Scientist: The target is the N-terminal Rossmann domain of ketol-acid reductoisomerase (NADP(+)), or KARI, from Mycobacterium tuberculosis.

Its sequence is: LEMFYDDDADLSIIQGRKVGVIGYGSQGHAHSLSLRDSGVQVRVGLKQGSRSRPKVEEQGLDVDTPAEVAKWADVVMVLAPDTAQAEIFAGDIEPNLKPGDALFFGHGLNVHFGLIKPPADVAVAMVAPKGPGHLVRRQFVDGKGVPCLVAVEQDPRGDGLALALSYAKAIGGTRAGVIKT

The starting minibinder is: MTEREKDALLKLLAYSFADLPKEVKEFVIKNALKGGYTREDLIEFAKEHASEENYQEFLKELNQ

Modelled complex:
Amino acid sequence: LEMFYDDDADLSIIQGRKVGVIGYGSQGHAHSLSLRDSGVQVRVGLKQGSRSRPKVEEQGLDVDTPAEVAKWADVVMVLAPDTAQAEIFAGDIEPNLKPGDALFFGHGLNVHFGLIKPPADVAVAMVAPKGPGHLVRRQFVDGKGVPCLVAVEQDPRGDGLALALSYAKAIGGTRAGVIKT
Amino acid sequence: MTEREKDALLKLLAYSFADLPKEVKEFVIKNALKGGYTREDLIEFAKEHASEENYQEFLKELNQ
């Protein structure tokens, strides 16, 4: 297994992308705020009436529906609950994915086996901080990080690892160590 | 092995060991031992810093 650190990742890669974070639980909160602090354009995707929308707005982050965020974004990170991911993907994300977009997940790619089948022309990767979301955010604010796992499942342009590592850097993962699996 | 690399292994042990893939669990243990920690060092660290679930899964993996 390879480990990657700050020197192995180019932050400018993810800074040049529009990142949609779908969901605002503890991981969505941590990713969204740390991405923004790292100079990344971020919008949070939550359904109309979500009880989490006021929490996003209190932080000064942009929020819209998952469909509108997917349409705007170049990189869509899916952090909605596992039981909702297939429905949100099929109804809101998939119709709005464009060639060259990337679809990211925050944990085990096996959650979407059989229920999520991304278009062949988008990158698909996992970026998974290995710790609770509040710890991920707190470590980042303190100038530290929580180790991450990354995996590249689909890579039509050949830059999927570089993009995933850049994302991991933006949330502090490369400060602590990133393992490619 | 640098101090940063050792720290990464200890964080993986403390924060998430039970949730790591098998090959990553093996990687963490193998490289921590190569880095100069004894088995007793790792057990004491995990007892103090890991959740009960992570600690028990670590002990199980360590004794394979």

All structures and outcomes here are predictions, with no binding measurements behind them.

The first variant is R4Q. The binder's Arg4 rests against the target's Tyr5, so what does glutamine do there?

Colleague: Predicted binding is essentially unchanged, and the starting design remains the current lead. Glutamine also lies against Tyr5, suggesting that this contact needs no positive charge.

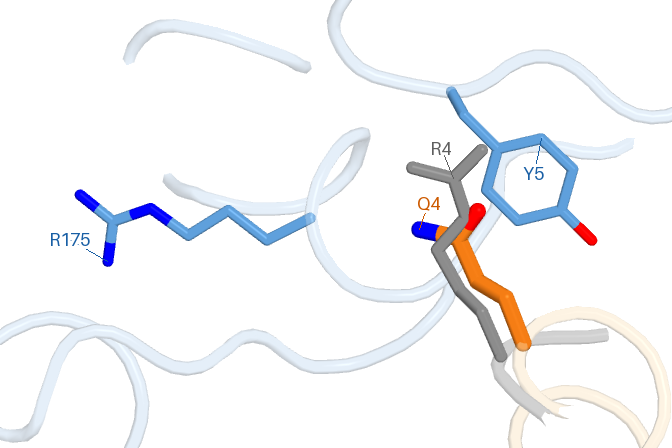
R4Q is shown with the old side chain in gray, the new in orange, and target residues Tyr5 and Arg175 in blue. Here and below, any dashes link polar atoms that lie close in one sampled model; the text goes by what most predictions agree on, which may be fewer bonds.

Scientist: What about R4K with K11R? The binder's Lys11 touches target Pro147 and hydrogen-bonds to Gln139 and the Gly145 backbone.

Colleague: That variant ranks worse. Both new residues keep the old charges and partners, so the contacts don't explain the drop.

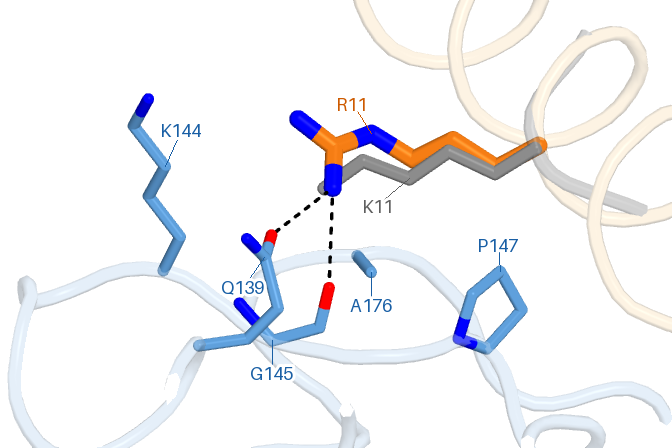
K11R is shown with target residues Gln139, Gly145 and Pro147.

Scientist: And replacing that lysine alone, with K11H?

Colleague: It ranks about level and isn't kept. Histidine trades lysine's hydrogen bonds for one to the target's Lys130 backbone, and touches Val146 and Pro147. Among other shifts, binder Ser16 loses its bond to that backbone, so gains and losses may cancel.

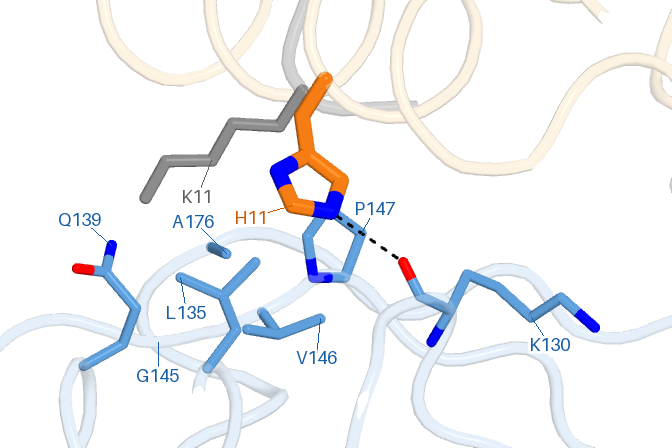
K11H is shown with target residues Lys130, Val146 and Pro147.

Scientist: R4W puts a large aromatic where arginine meets target Tyr5. How does it fare?

Colleague: It is predicted to bind far worse. Tryptophan only grazes the target's Tyr5 and Ala176, perhaps because its rigid ring cannot settle where a slender, flexible chain does.

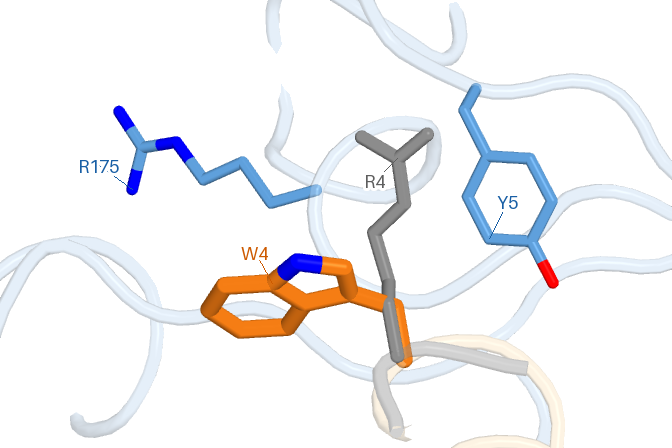
R4W is shown with target residues Tyr5 and Arg175.

Scientist: Further along the binder's first helix, Tyr15 touches target Leu135 and Val146. What does Y15W do?

Colleague: Predicted binding is improved, making this the current lead. Tryptophan keeps both contacts and adds the target's Gln139 and Pro147. Its broader ring probably covers this largely nonpolar patch more fully.

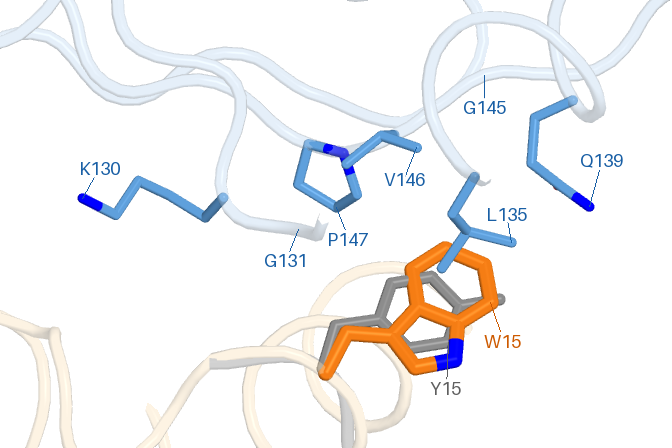
Y15W is shown with target residues Leu135, Gln139, Val146 and Pro147.

Scientist: What if W15S replaces the ring on that patch with serine?

Colleague: Predicted affinity is far lower, and the binder has no reliable placement on the target. A small polar side chain presumably leaves the patch uncovered.

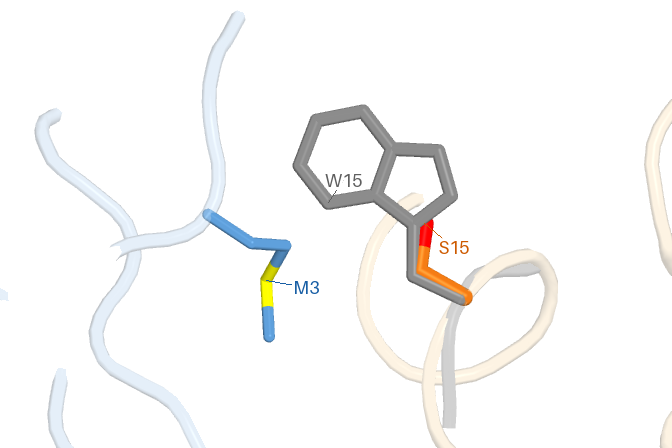
W15S is shown with target residue Met3, the old binder overlaid on the new pose.

Scientist: How about K11L with F27I? In the current lead, Lys11 meets target Pro147 and bonds to the Gly145 backbone, while Phe27, in the second helix, touches target Leu1, Met3 and Ile179.

Colleague: The pair ranks far worse, leaving the binding arrangement uncertain. Leucine cannot make lysine's hydrogen bond, and isoleucine offers less surface than phenylalanine. Either loss could be responsible.

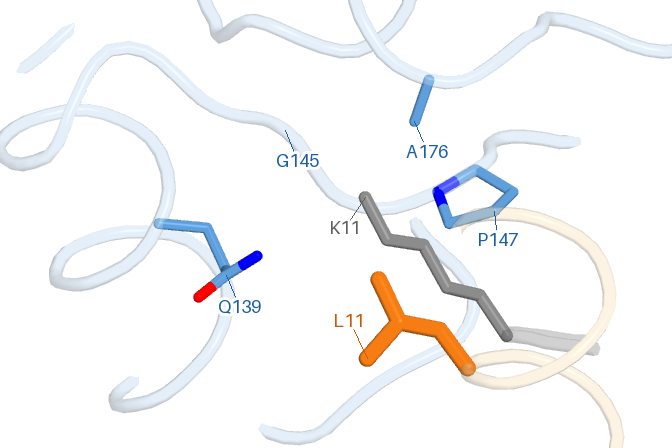
K11L is shown with target residues Gln139, Gly145 and Pro147.

Scientist: Ala8, in the binder's first helix, only brushes target Met3, Tyr5, Pro147 and Ala176. What happens with A8M?

Colleague: It ranks slightly better and joins Trp15 in the current lead. Methionine nestles against the target's Met3, Pro147, Ala176, Gly177 and Ile179, apparently filling space that alanine leaves empty. Binder Glu5 also gains contact with Met3.

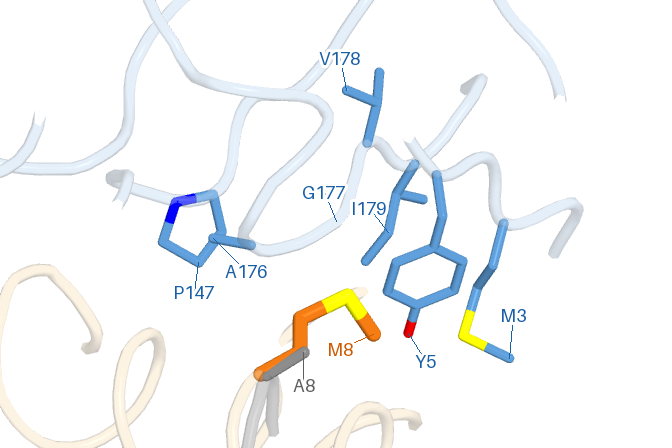
A8M is shown with target residues Met3, Pro147, Ala176, Gly177 and Ile179.

Scientist: And K11F, replacing the lysine that reaches target Gly145 and Pro147?

Colleague: Predicted binding is greatly reduced. Phenylalanine touches the target's Gly131, Leu135, Gln139, Val146 and Pro147, but the Gly145 hydrogen bond is gone. Binder Trp15 also loses target Gln139, and binder Met8 loses target Ala176, so the ring may disturb its neighbors. More contacts need not mean a better fit.

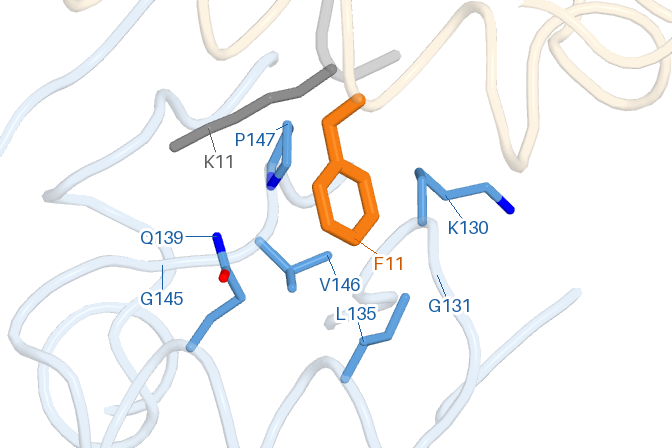
K11F is shown with target residues Gly131, Leu135, Gln139, Val146 and Pro147.

Scientist: R4W with K11V changes that same lysine and the arginine on target Tyr5. What follows?

Colleague: This variant is predicted to bind far worse, and no convincing complex emerges. R4W is already damaging alone in the starting design, so valine's share is unclear.

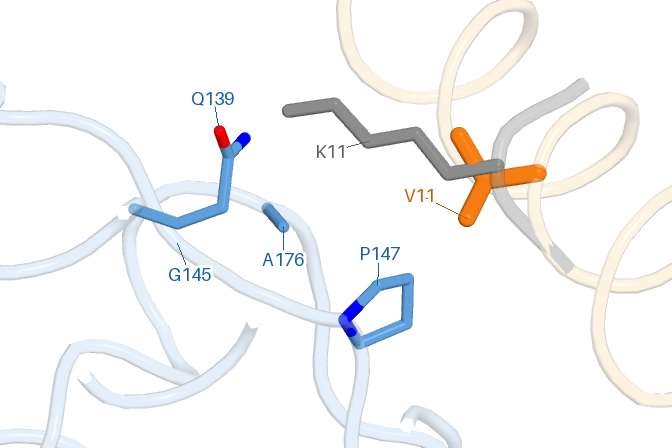
K11V is shown with target residues Gln139, Gly145 and Pro147.

Scientist: Binder Met8 spans the target surface around Met3, Pro147 and Ile179. What does M8V do?

Colleague: It ranks worse, so methionine stays. Valine keeps the target's Met3 and Pro147 but loses Ala176, Gly177 and Ile179. The site seems to reward reach as well as hydrophobicity.

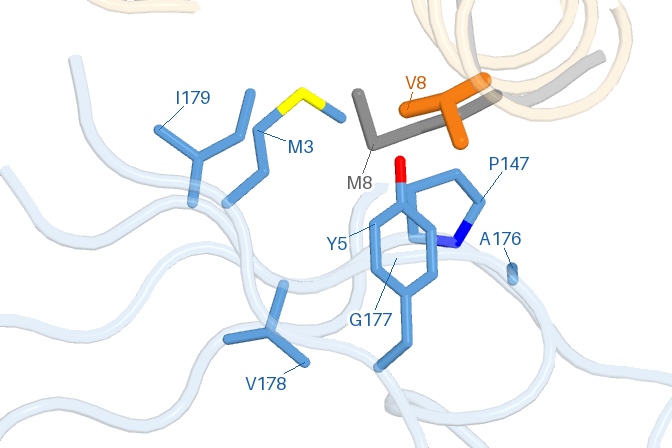
M8V is shown with target residues Met3, Pro147, Ala176, Gly177 and Ile179.

Scientist: What about R4Q with E5D? Both old residues lie against target Tyr5, and the glutamate also meets Met3.

Colleague: Predicted affinity is slightly higher, and both substitutions enter the current lead. Gln4 stays on target Tyr5, while Asp5 keeps target Met3 and hydrogen-bonds to Tyr5, including through backbone. The shorter acid may suit that geometry, though E5D is not tested alone.

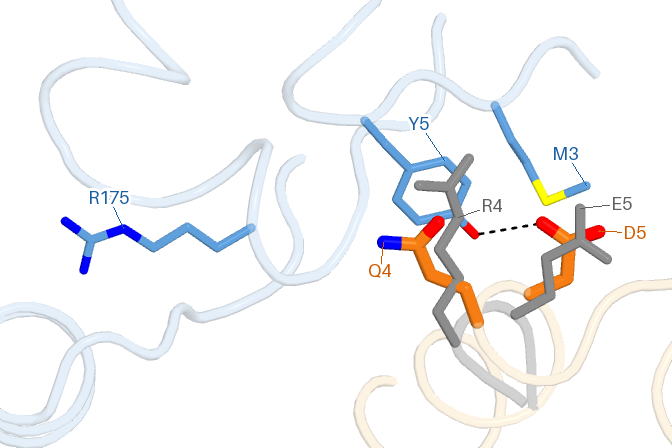
R4Q and E5D are shown with target residues Met3, Tyr5 and Arg175.

Scientist: The binder's Pro21, in a loop, and Val24, in the second helix, both touch target Leu149. How does P21V with V24I rank?

Colleague: Worse than the current lead. Val21 makes no lasting contact, and Ile24 only skims the target's Leu1, Leu149, Ile179 and Thr181. Proline may shape the loop, or isoleucine may fit poorly; the pair cannot distinguish these explanations.

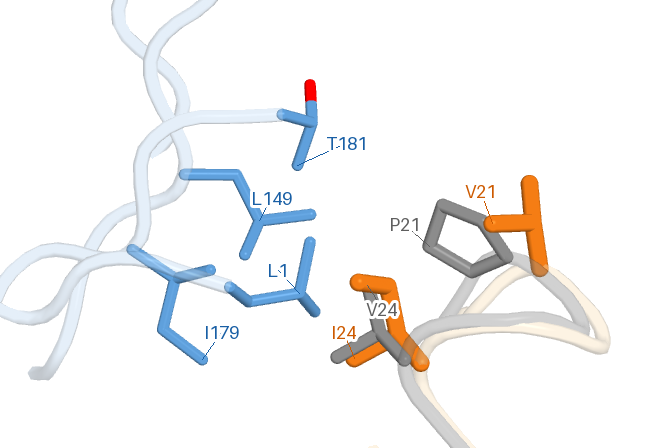
P21V and V24I are shown with target residues Leu1, Leu149, Ile179 and Thr181.

Scientist: And P21W alone, changing just the proline beside target Leu149?

Colleague: Predicted binding is sharply reduced, and the binder cannot be placed with confidence. Losing proline's backbone constraint, adding bulk, or both could be the cause.

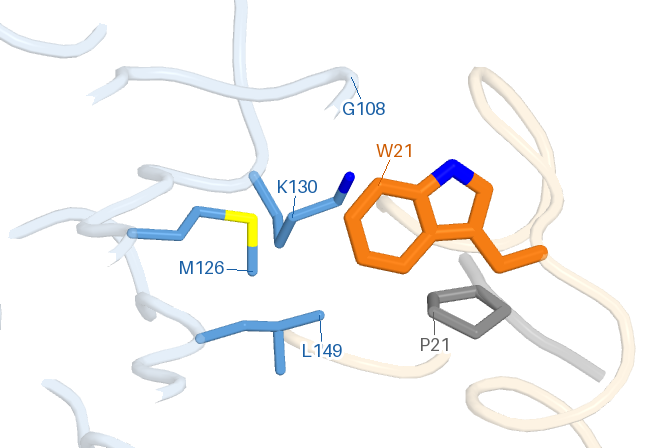
P21W is shown with target residues Gly108, Met126, Lys130 and Leu149.

Scientist: Q4K puts a positive charge where glutamine contacts target Tyr5. Does it matter?

Colleague: Predicted affinity hardly moves, so Gln4 stays. Lysine keeps the contact and adds a backbone hydrogen bond with target Tyr5, without evident benefit. Flexible polar residues seem roughly interchangeable here.

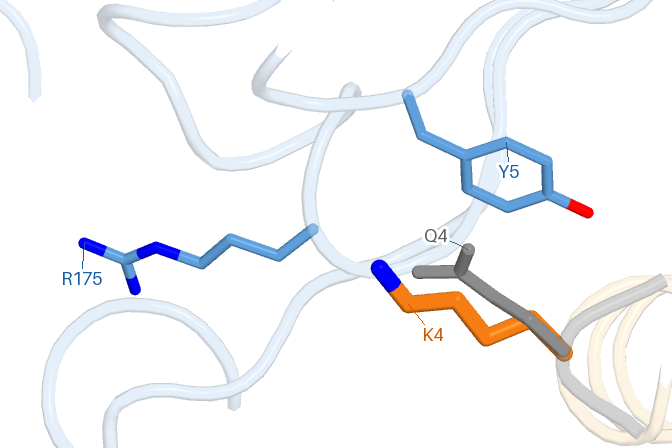
Q4K is shown with target residues Tyr5 and Arg175.

Scientist: Binder Trp15 covers target Leu135, Gln139, Val146 and Pro147. What about W15L?

Colleague: It is predicted to bind worse. Of those partners, leucine retains only Leu135, suggesting that a smaller hydrophobic group cannot replace the broad ring.

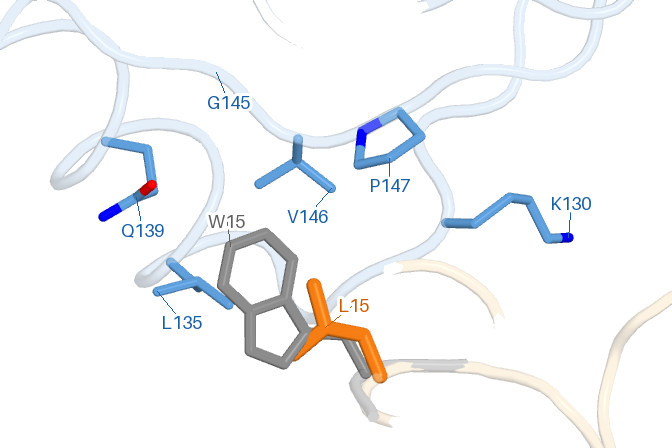
W15L is shown with target residues Leu135, Gln139, Val146 and Pro147.

Scientist: And D5E with S16G? Binder Asp5 touches target Met3 and bonds to Tyr5, while Ser16, in the binder's loop, leans on target Lys130.

Colleague: Predicted binding is about unchanged, and the current lead stands. Glu5 keeps only target Met3, Gly16 scarcely reaches target Lys130, and binder Met8 loses target Ala176. The contacts don't explain why this costs so little, which cautions against overvaluing aspartate's hydrogen bonds.

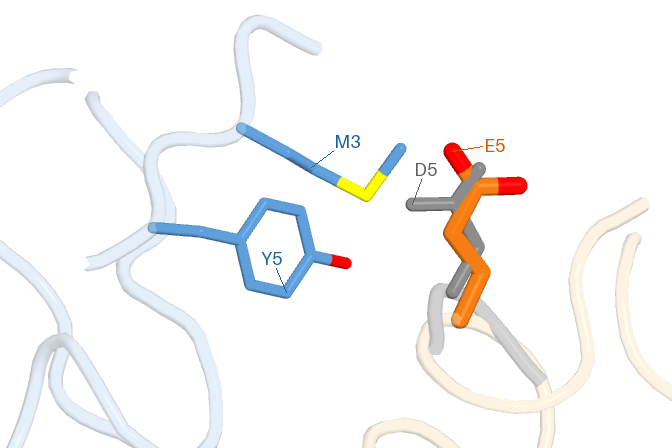
D5E is shown with target residues Met3 and Tyr5.

Scientist: Which design ranks best overall?

Colleague: The one carrying R4Q, E5D, A8M and Y15W. It is predicted to bind far better than the starting design, with a confidently modelled interface.

Its sequence is: MTEQDKDMLLKLLAWSFADLPKEVKEFVIKNALKGGYTREDLIEFAKEHASEENYQEFLKELNQ

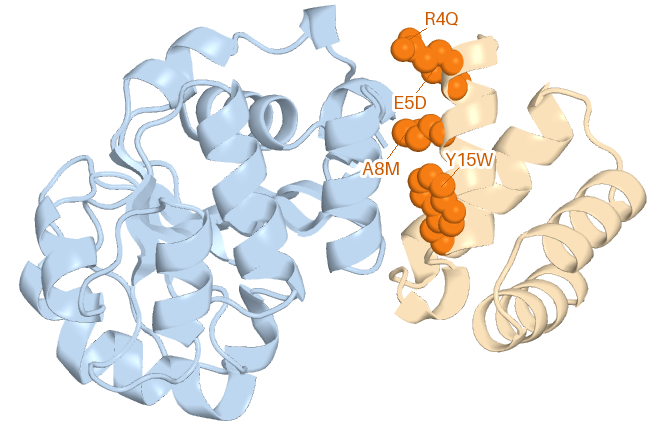
The whole final complex is shown with the target in pale blue, the binder in pale orange, and side chains that differ from the start as orange spheres.

Scientist: So what does this target want from a binder?

Colleague: The predictions favor a first helix that covers the nonpolar surface around target Pro147. Binder position 15 does best with tryptophan's broad ring, extending over target Leu135 and Val146. Position 8 benefits more modestly from methionine, long and flexible enough to reach target Ile179. Smaller residues do worse at both.

At binder position 11, the predictions favor keeping lysine, with histidine tolerated in the starting design and phenylalanine strongly disfavored. Beside target Tyr5, position 4 suits a flexible polar chain, with tryptophan best avoided, and position 5 accepts either acid, with at most a small edge for aspartate.

They also favor retaining the binder's Pro21 and Val24 against target Leu149, and its Phe27 against target Leu1, Met3 and Ile179, although the evidence for Val24 and Phe27 comes from paired substitutions. Around target Lys130, the final model places binder Leu12, Ser16 and Leu20, plus a salt bridge from Asp19, whose individual contributions are untested. Overall, the predictions favor added bulk at binder positions 8 and 15, and avoiding large aromatics at 4, 11 and 21.